Mutating a nanobody against TusC

The target is the sulfurtransferase complex subunit TusC from Zooshikella.

Target sequence: MAEDAENKTGKAAKKMAVVITRPPYQSLAGKEALDLALVAATFEQSVSLFFMGDGIWQLVKGQQPEAINQKNNSASFGALELYGIEQVYTDASAMKSNNLTVQDFVLATKVTALNELGSLIASHDIIINF

Starting nanobody, numbered sequentially rather than by an antibody scheme: QVQLVESGGGSVQAGGSLRLSCAASGRTFSDYIMAWFRQAPGKERENVAVITKNLRVAYYAESVKGRFTISRDNAKNTVYLQMNSLKPEDTAVYYCAAVRFDLDGEEPGPPDIYWGQGTQVTVSS

Predicted complex (target, then binder):
């Protein structure tokens, strides 16, 4: 085997996975995850977002006109691509269980099988859960 | 405009502690996400810690977790970094940053980003 093929140095920026598992109505987790991801992207760190389980609800477009005092953060997540965050994954199993498709979301995502999500998250150097 | 001024840096022996402060002026501090970054000689700047507007700690670098504590006092417009059990590899210039994202409208605006001038931390063996 070639010695160059075994060079697994960390000369590239550390890869950060931000994993969101909680829905918008239970905590500030979505807002805090967005804050971290945008800070990381602004300073040219590699960041990927993973919306798993009930976290997929963070991305669902606003649904109710009468929900004046509970502003949905989904539009804010729609800005991720503009800030250079292109690696946004969603849990295909959770989407199917909740009868959701990418059309329900404020941005296109990489709909990914749960077993692949686990492997992909584990490949990151930094994993932060919200 | 926001000005950020770091203080509290200096020289210390391994195992020691330092507390960095970053005082903000000019604008409402509570609107900003606050972070500490560091840059060692010959290395890229790295994010050390992030604290949200609501006093929640969102991030610590793995290399400092359990040893460093970020905090903020919105009444004093100040963010802190308590650094314990210091190691020679913690030697760097430490910068605070203030960031605000404009995400309230239908179109996001550019972020407001401010940096301090940095404070030197030197940890000797």
């Amino acid at each position: 085997m070639a010695e160059d093929a075994e060079n697994k140095t960390g000369k590239a920026a550390k890869k950060m996975a931000v994993v969101i598992t909680r829905p918008p109505y239970q905590s500030l987790a979505g807002k805090e995850a967005l804050d971290l991801a945008l800070v990381a992207a602004t300073f040219e760190q590699s960041v990927s977002l993973f919306f798993m389980g009930d976290g997929i609800w963070q991305l669902v477009k606003g649904q109710q006109p009468e929900a004046i005092n509970q502003k949905n953060n989904s539009a804010s997540f729609g800005a991720l691509e503009l800030y250079g965050i292109e690696q946004v994954y969603t849990d295909a199993s959770a989407m199917k269980s909740n009868n959701l498709t990418v059309q329900d979301f404020v941005l296109a995502t990489k709909v990914t099988a749960l077993n692949e999500l686990g492997s992909l998250i584990a490949s990151h150097d930094i994993i932060i859960n919200f | 405009q926001v000005q950020l001024v770091e203080s509290g840096g200096g020289s210390v022996q391994a195992g020691g502690s330092l507390r960095l402060s970053c005082a903000a002026s000019g604008r409402t501090f509570s609107d900003y996400i606050m972070a500490w970054f560091r840059q060692a000689p010959g290395k890229e700047r790295e994010n050390v810690a992030v604290i949200t507007k609501n006093l929640r700690v969102a991030y610590y670098a793995e290399s400092v977790k359990g040893r460093f504590t970020i905090s903020r006092d919105n009444a004093k417009n100040t963010v802190y970094l308590q650094m314990n059990s210091l190691k020679p590899e913690d030697t760097a210039v430490y910068y605070c940053a203030a960031v605000r994202f404009d995400l309230d409208g239908e179109e996001p605006g550019p972020p407001d980003i401010y940096w301090g001038q940095g404070t030197q931390v030197t940890v000797s063996s």

All structures and outcomes here are computed predictions, not measurements.

1. What happens when the binder's CDR3 changes from phenylalanine 101 to valine? The mutation is predicted to diminish binding. Phe101 rests against the target's Leu38, Val39 and Tyr83, and valine is probably too short to span this hydrophobic patch. The mutant has no reliable pose, and the starting design stays.

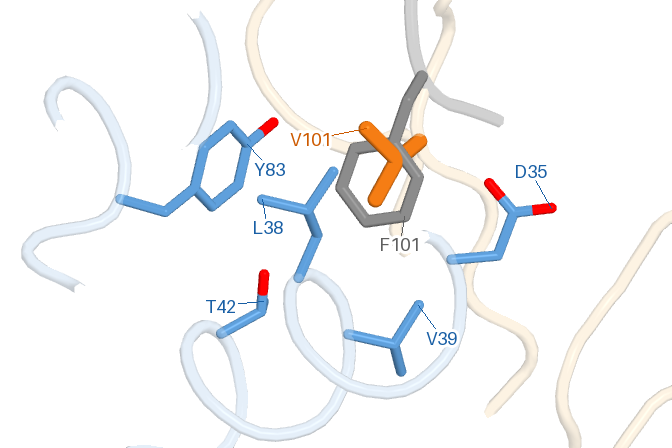
Phenylalanine 101 to valine near Leu38, Val39 and Tyr83, with the old side chain gray, the new one orange and target residues blue. In every panel, a dashed line is a polar contact in that particular model; some don't hold up in repeat predictions, and the text doesn't count them.

2. How does the binder respond to isoleucine 33 to tyrosine, threonine 52 to arginine and phenylalanine 101 to tryptophan? Together they are predicted to diminish binding sharply. Ile33 in CDR1 touches the target's Asp35 and Val39, and Thr52 in CDR2 touches its Glu32. All three replacements are larger, so crowding is plausible, but the mutant cannot be placed with confidence and none can be singled out.

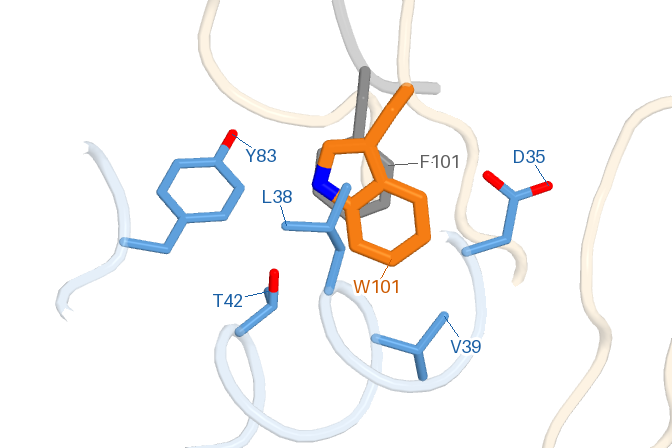
Phenylalanine 101 to tryptophan near the target's Leu38, Val39 and Tyr83.

3. What does alanine 58 to phenylalanine do in CDR2? Predicted binding stays about the same. The ring keeps alanine's contact with the target's Phe130 and also reaches Asp35 and Leu36. However, the pose shifts, and the binder's Val50 and Thr52 lose their contacts. Gains and losses may cancel, and the mutation is not kept.

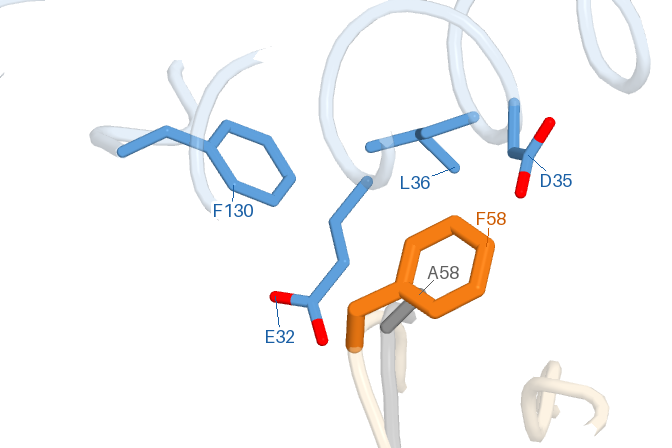
Alanine 58 to phenylalanine near the target's Asp35, Leu36 and Phe130.

4. And tyrosine 59 to lysine, also in CDR2? This is predicted to diminish binding greatly. Tyr59 lies on the target's Met16, Leu36, Ile126 and Ile128, a nonpolar surface where burying a charge would be costly. That explanation is an inference, since the mutant's pose is uncertain.

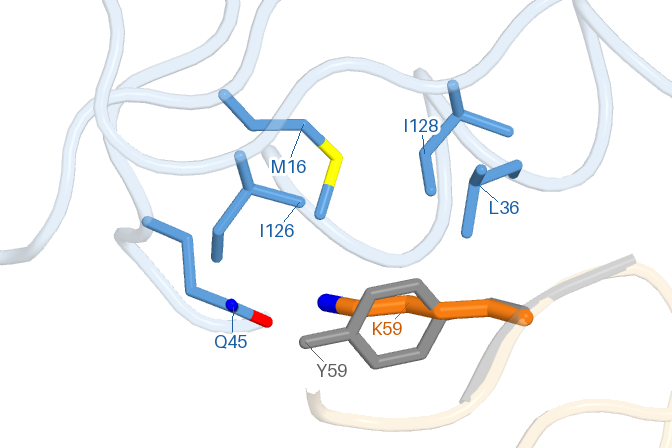
Tyrosine 59 to lysine, laid onto the earlier design's pose, near the target's Met16, Leu36, Ile126 and Ile128.

5. What comes of pairing isoleucine 33 to valine with alanine 97 to leucine? The pair is predicted to boost binding. Val33 still meets the target's Asp35 and Val39. In CDR3, Ala97 has no lasting contact, whereas leucine reaches the target's Phe43, which the binder's Val99 now leaves. Better coverage of that ring may help, though neither mutation is tested alone. This becomes the best design so far.

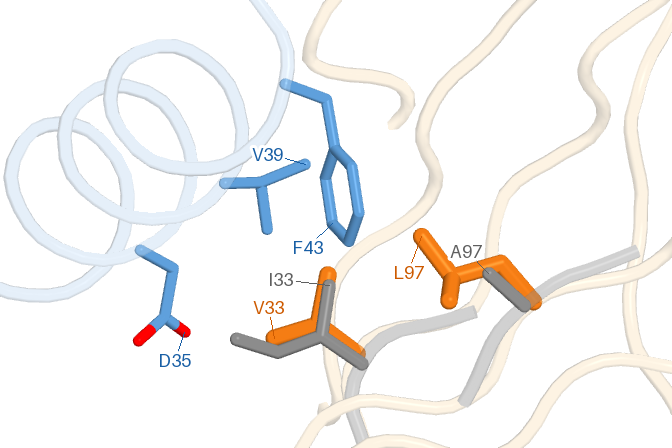
Isoleucine 33 to valine and alanine 97 to leucine near the target's Asp35, Val39 and Phe43.

6. How do threonine 52 to asparagine and aspartate 104 to alanine fare? They are predicted to diminish binding steeply relative to the best design so far. Thr52 sits against the target's Glu32, and Asp104 in CDR3 forms a salt bridge with its Lys71. Alanine cannot make that bridge, but no dependable pose emerges, and either mutation could be responsible.

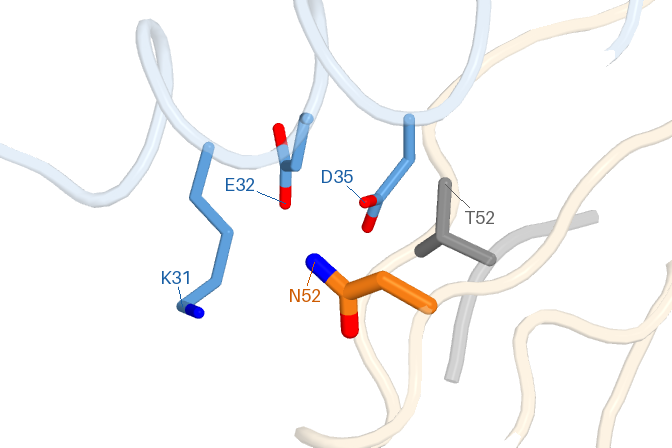
Threonine 52 to asparagine near the target's Lys31, Glu32 and Asp35.

7. What about threonine 52 to glutamate with aspartate 104 to glutamate? This mutant is predicted to diminish binding, and its placement is also unsettled. Glu104 retains a charge suited to the target's Lys71 but is longer. Glu52 brings a negative charge toward the target's Glu32 and Asp35, which may repel it. Neither is kept.

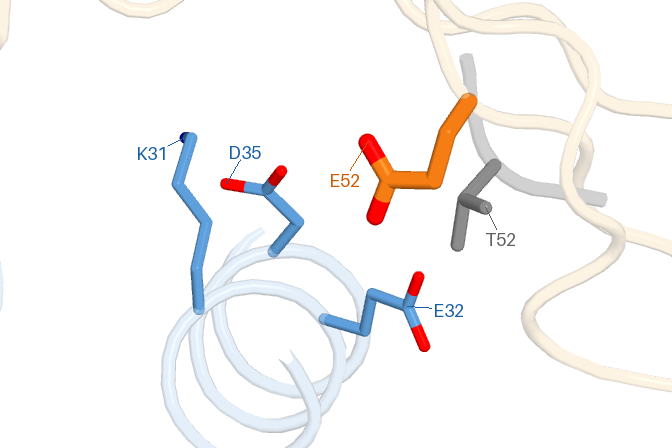
Threonine 52 to glutamate near the target's Lys31, Glu32 and Asp35.

8. What is the effect of proline 111 to tyrosine in CDR3? It is predicted to diminish binding severely. Pro111 leans on the target's Tyr83, and proline also restricts the backbone. Tyrosine may unsettle the loop or crowd that contact, but there is no trustworthy pose to show which.

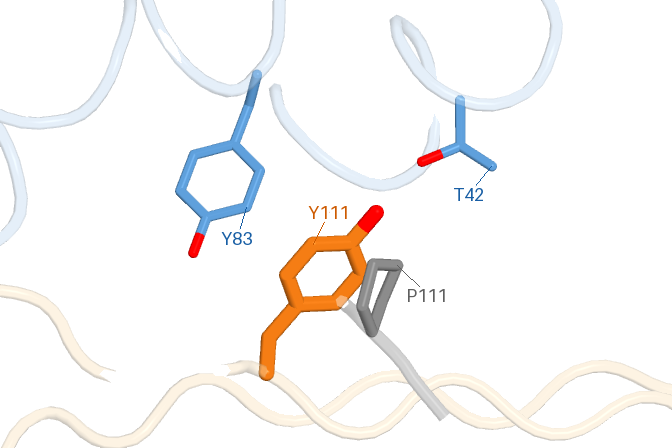
Proline 111 to tyrosine near the target's Thr42 and Tyr83.

9. What follows from valine 99 to isoleucine in CDR3? The mutation is predicted to boost binding. Val99 has no consistent contact in the best design so far, while isoleucine just grazes the target's Val39 and Thr42. The extra carbon may fill a small gap, although such light contact explains little, and the binder's Asp104 stops packing against the target's Lys71. Ile99 is carried forward.

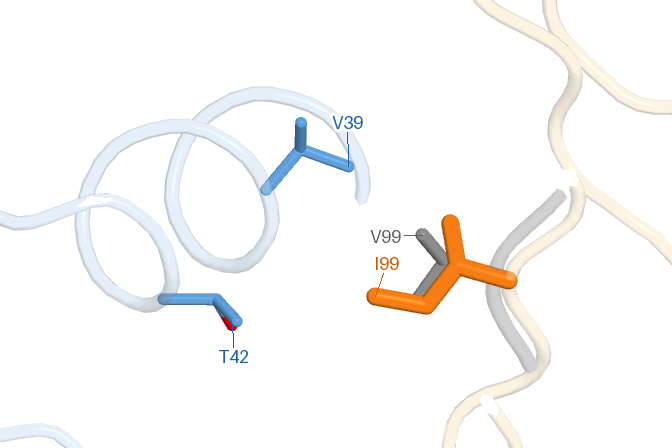
Valine 99 to isoleucine near the target's Val39 and Thr42.

10. How does phenylalanine 101 to tyrosine compare? The added hydroxyl is predicted to diminish binding. The ring stays on the target's Leu38, Val39 and Tyr83 and gains hydrogen bonds to Thr42 and the backbone of Leu38 and Val39. It loses the target's Asp35, however, and the binder's Ala58 leaves the target's Phe130. The new bonds may not repay the cost of stripping water from a hydroxyl, and Phe101 stays.

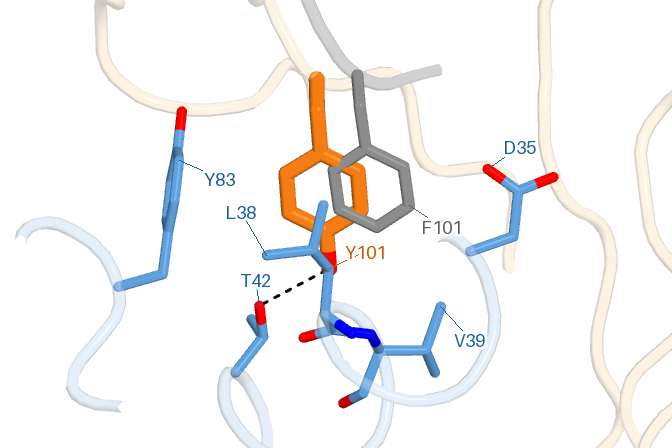
Phenylalanine 101 to tyrosine near the target's Leu38, Val39, Thr42 and Tyr83.

11. What happens with arginine 56 to glycine, glycine 105 to serine and glutamate 107 to proline? The combination is predicted to boost binding greatly. Arg56 in CDR2 forms a salt bridge with the target's Glu32 and contacts Asn129 and Phe130, but it also lies near the like-charged Arg22. Glycine only brushes Glu32, and the pose shifts: the binder's Thr52 now hydrogen-bonds to Glu32, and its Val50 moves from the target's Leu36 to Val39. Ser105 and Pro107 have no persistent contacts. Relief of repulsion or a stiffer CDR3 could each contribute. All three enter the best design so far.

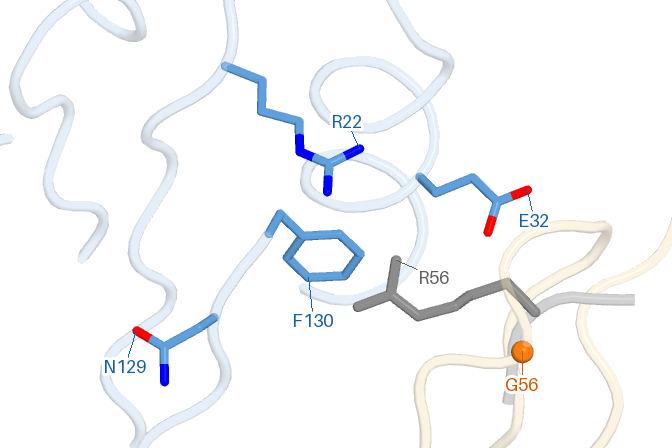
Arginine 56 to glycine near the target's Arg22, Glu32, Asn129 and Phe130.

12. How does the binder take glycine 56 to asparagine, phenylalanine 101 to tryptophan and aspartate 104 to glutamate? These are predicted to diminish binding. Asn56, like glycine, hardly meets the target's Glu32. Trp101 keeps the target's Leu38 and Tyr83 but loses Asp35 and Val39, and Glu104 gives up the salt bridge to Lys71. The binder's Leu103 also loses contacts, suggesting that CDR3 fits less well, though the causes cannot be separated.

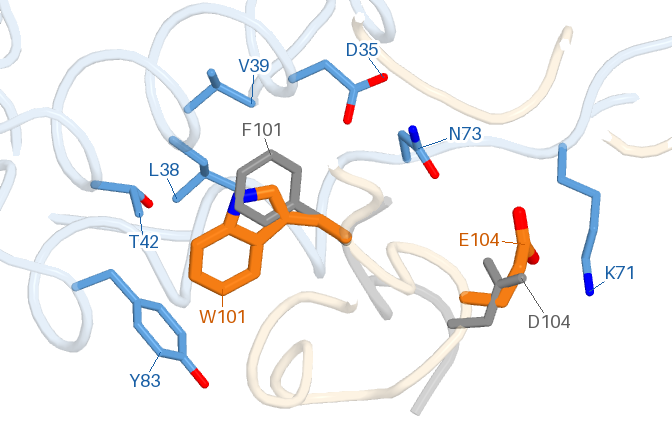
Phenylalanine 101 to tryptophan and aspartate 104 to glutamate near the target's Leu38, Val39, Lys71 and Tyr83.

13. What results from valine 33 to tyrosine, valine 57 to isoleucine and isoleucine 99 to valine? The set is predicted to diminish binding heavily. Tyr33 gains a hydrogen bond to the target's Asp35, while the binder's Lys53 loses its salt bridge to that residue. Ile57 stays on the target's Phe130, and Val99 meets Phe43 but no longer Val39 or Thr42. The bulky tyrosine may displace its neighbours, but the mutant also undoes an earlier gain at 99.

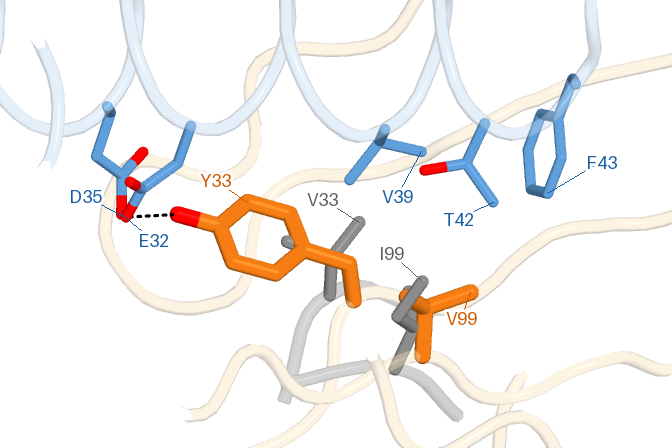
Valine 33 to tyrosine and isoleucine 99 to valine near the target's Asp35, Val39 and Phe43.

14. What does proline 108 to leucine do in CDR3? Predicted binding is essentially unchanged. Pro108 covers the target's Ala79 and Leu82, while leucine meets only Ala79, and the binder's Asp104 loses its bridge to the target's Lys71. Neither contact appears essential, but the mutant is not adopted.

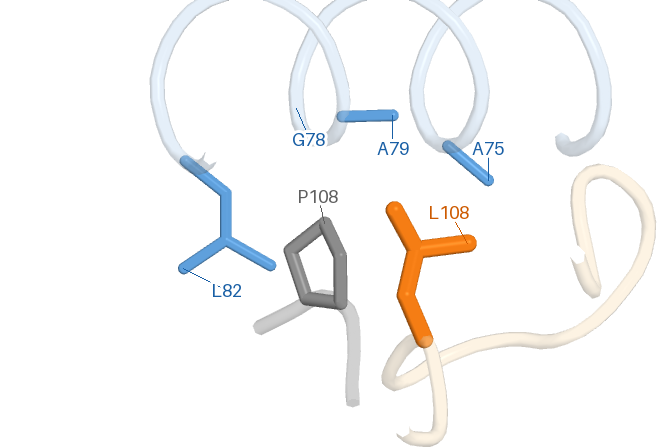
Proline 108 to leucine near the target's Ala79 and Leu82.

15. And lysine 53 to arginine in CDR2, with proline 108 to isoleucine? The pair leaves predicted binding about level. Arginine preserves the salt bridge to the target's Asp35, and isoleucine covers Ala79 and Leu82 as proline does. Matching chemistry seems sufficient here, and the best design so far stands.

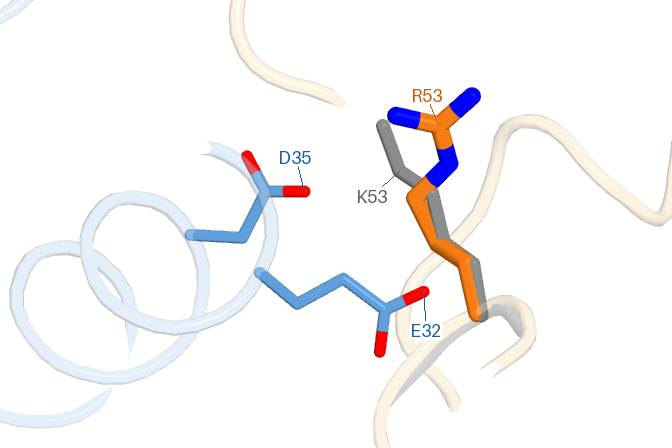
Lysine 53 to arginine near the target's Glu32 and Asp35.

16. How do valine 33 to isoleucine, isoleucine 99 to leucine and proline 111 to serine work together? They are predicted to diminish binding sharply. Ile33 keeps the target's Asp35 and Val39, Leu99 settles on Val39 and Phe43, and Ser111 loses proline's faint contact with Tyr83. The binder's Val50, Thr52 and Leu103 also shift or lose contacts. Removing proline may loosen CDR3, which would fit the Tyr111 mutant, but the other mutations could contribute.

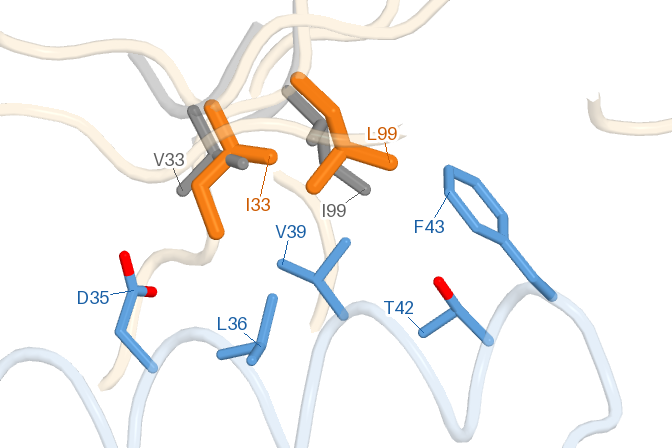
Valine 33 to isoleucine and isoleucine 99 to leucine near the target's Asp35, Val39 and Phe43.

17. What happens with tyrosine 59 to isoleucine? Predicted binding hardly moves, and the mutation is not kept. Isoleucine loses the target's Met16 but holds Leu36 and Ile128. Taken with the lysine mutant, this suggests that the site needs hydrophobic bulk more than an aromatic ring.

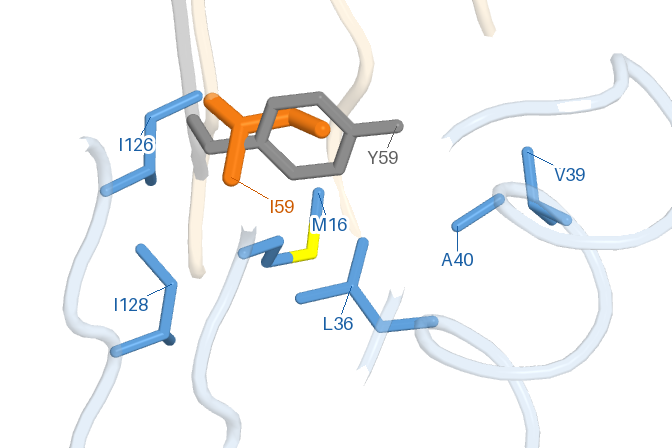
Tyrosine 59 to isoleucine near the target's Met16, Leu36 and Ile128.

The best design overall is mutant 11, which carries Val33, Gly56, Leu97, Ile99, Ser105 and Pro107. Its modelled interface is confident, and it is predicted to bind far better than the starting design.

Final sequence: QVQLVESGGGSVQAGGSLRLSCAASGRTFSDYVMAWFRQAPGKERENVAVITKNLGVAYYAESVKGRFTISRDNAKNTVYLQMNSLKPEDTAVYYCLAIRFDLDSEPPGPPDIYWGQGTQVTVSS

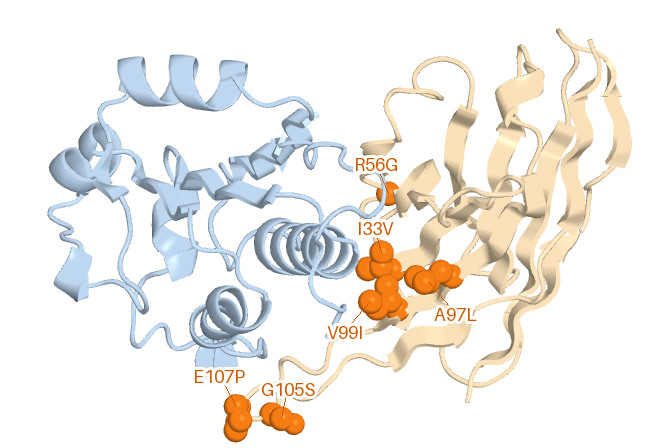
The final complex, with the target pale blue, the binder pale orange and side chains that differ from the start as orange spheres.

Against TusC, the predictions favor closely fitted hydrophobic side chains. The binder's Phe101 covers the target's Leu38, Val39 and Tyr83, and outperforms both valine and tyrosine. Binder residues Leu97, Phe37 and Trp115 surround the target's Phe43, while Val33 and Val50 meet its Val39, with isoleucine preferred to valine at nearby binder position 99. Binder position 59 suits tyrosine or isoleucine against the target's Leu36 and Ile128, and 108 accepts several nonpolar residues.

Among the binder's polar residues, the predictions favor Thr52 beside the target's Glu32, lysine or arginine at 53 beside its Asp35, and Asp104 near its Lys71. Glycine at binder position 56 is favored in combination with Ser105 and Pro107. They argue against lysine at 59 and replacing Pro111, and, on evidence from combined mutations only, against tyrosine at 33, tryptophan at 101 and larger residues at 52.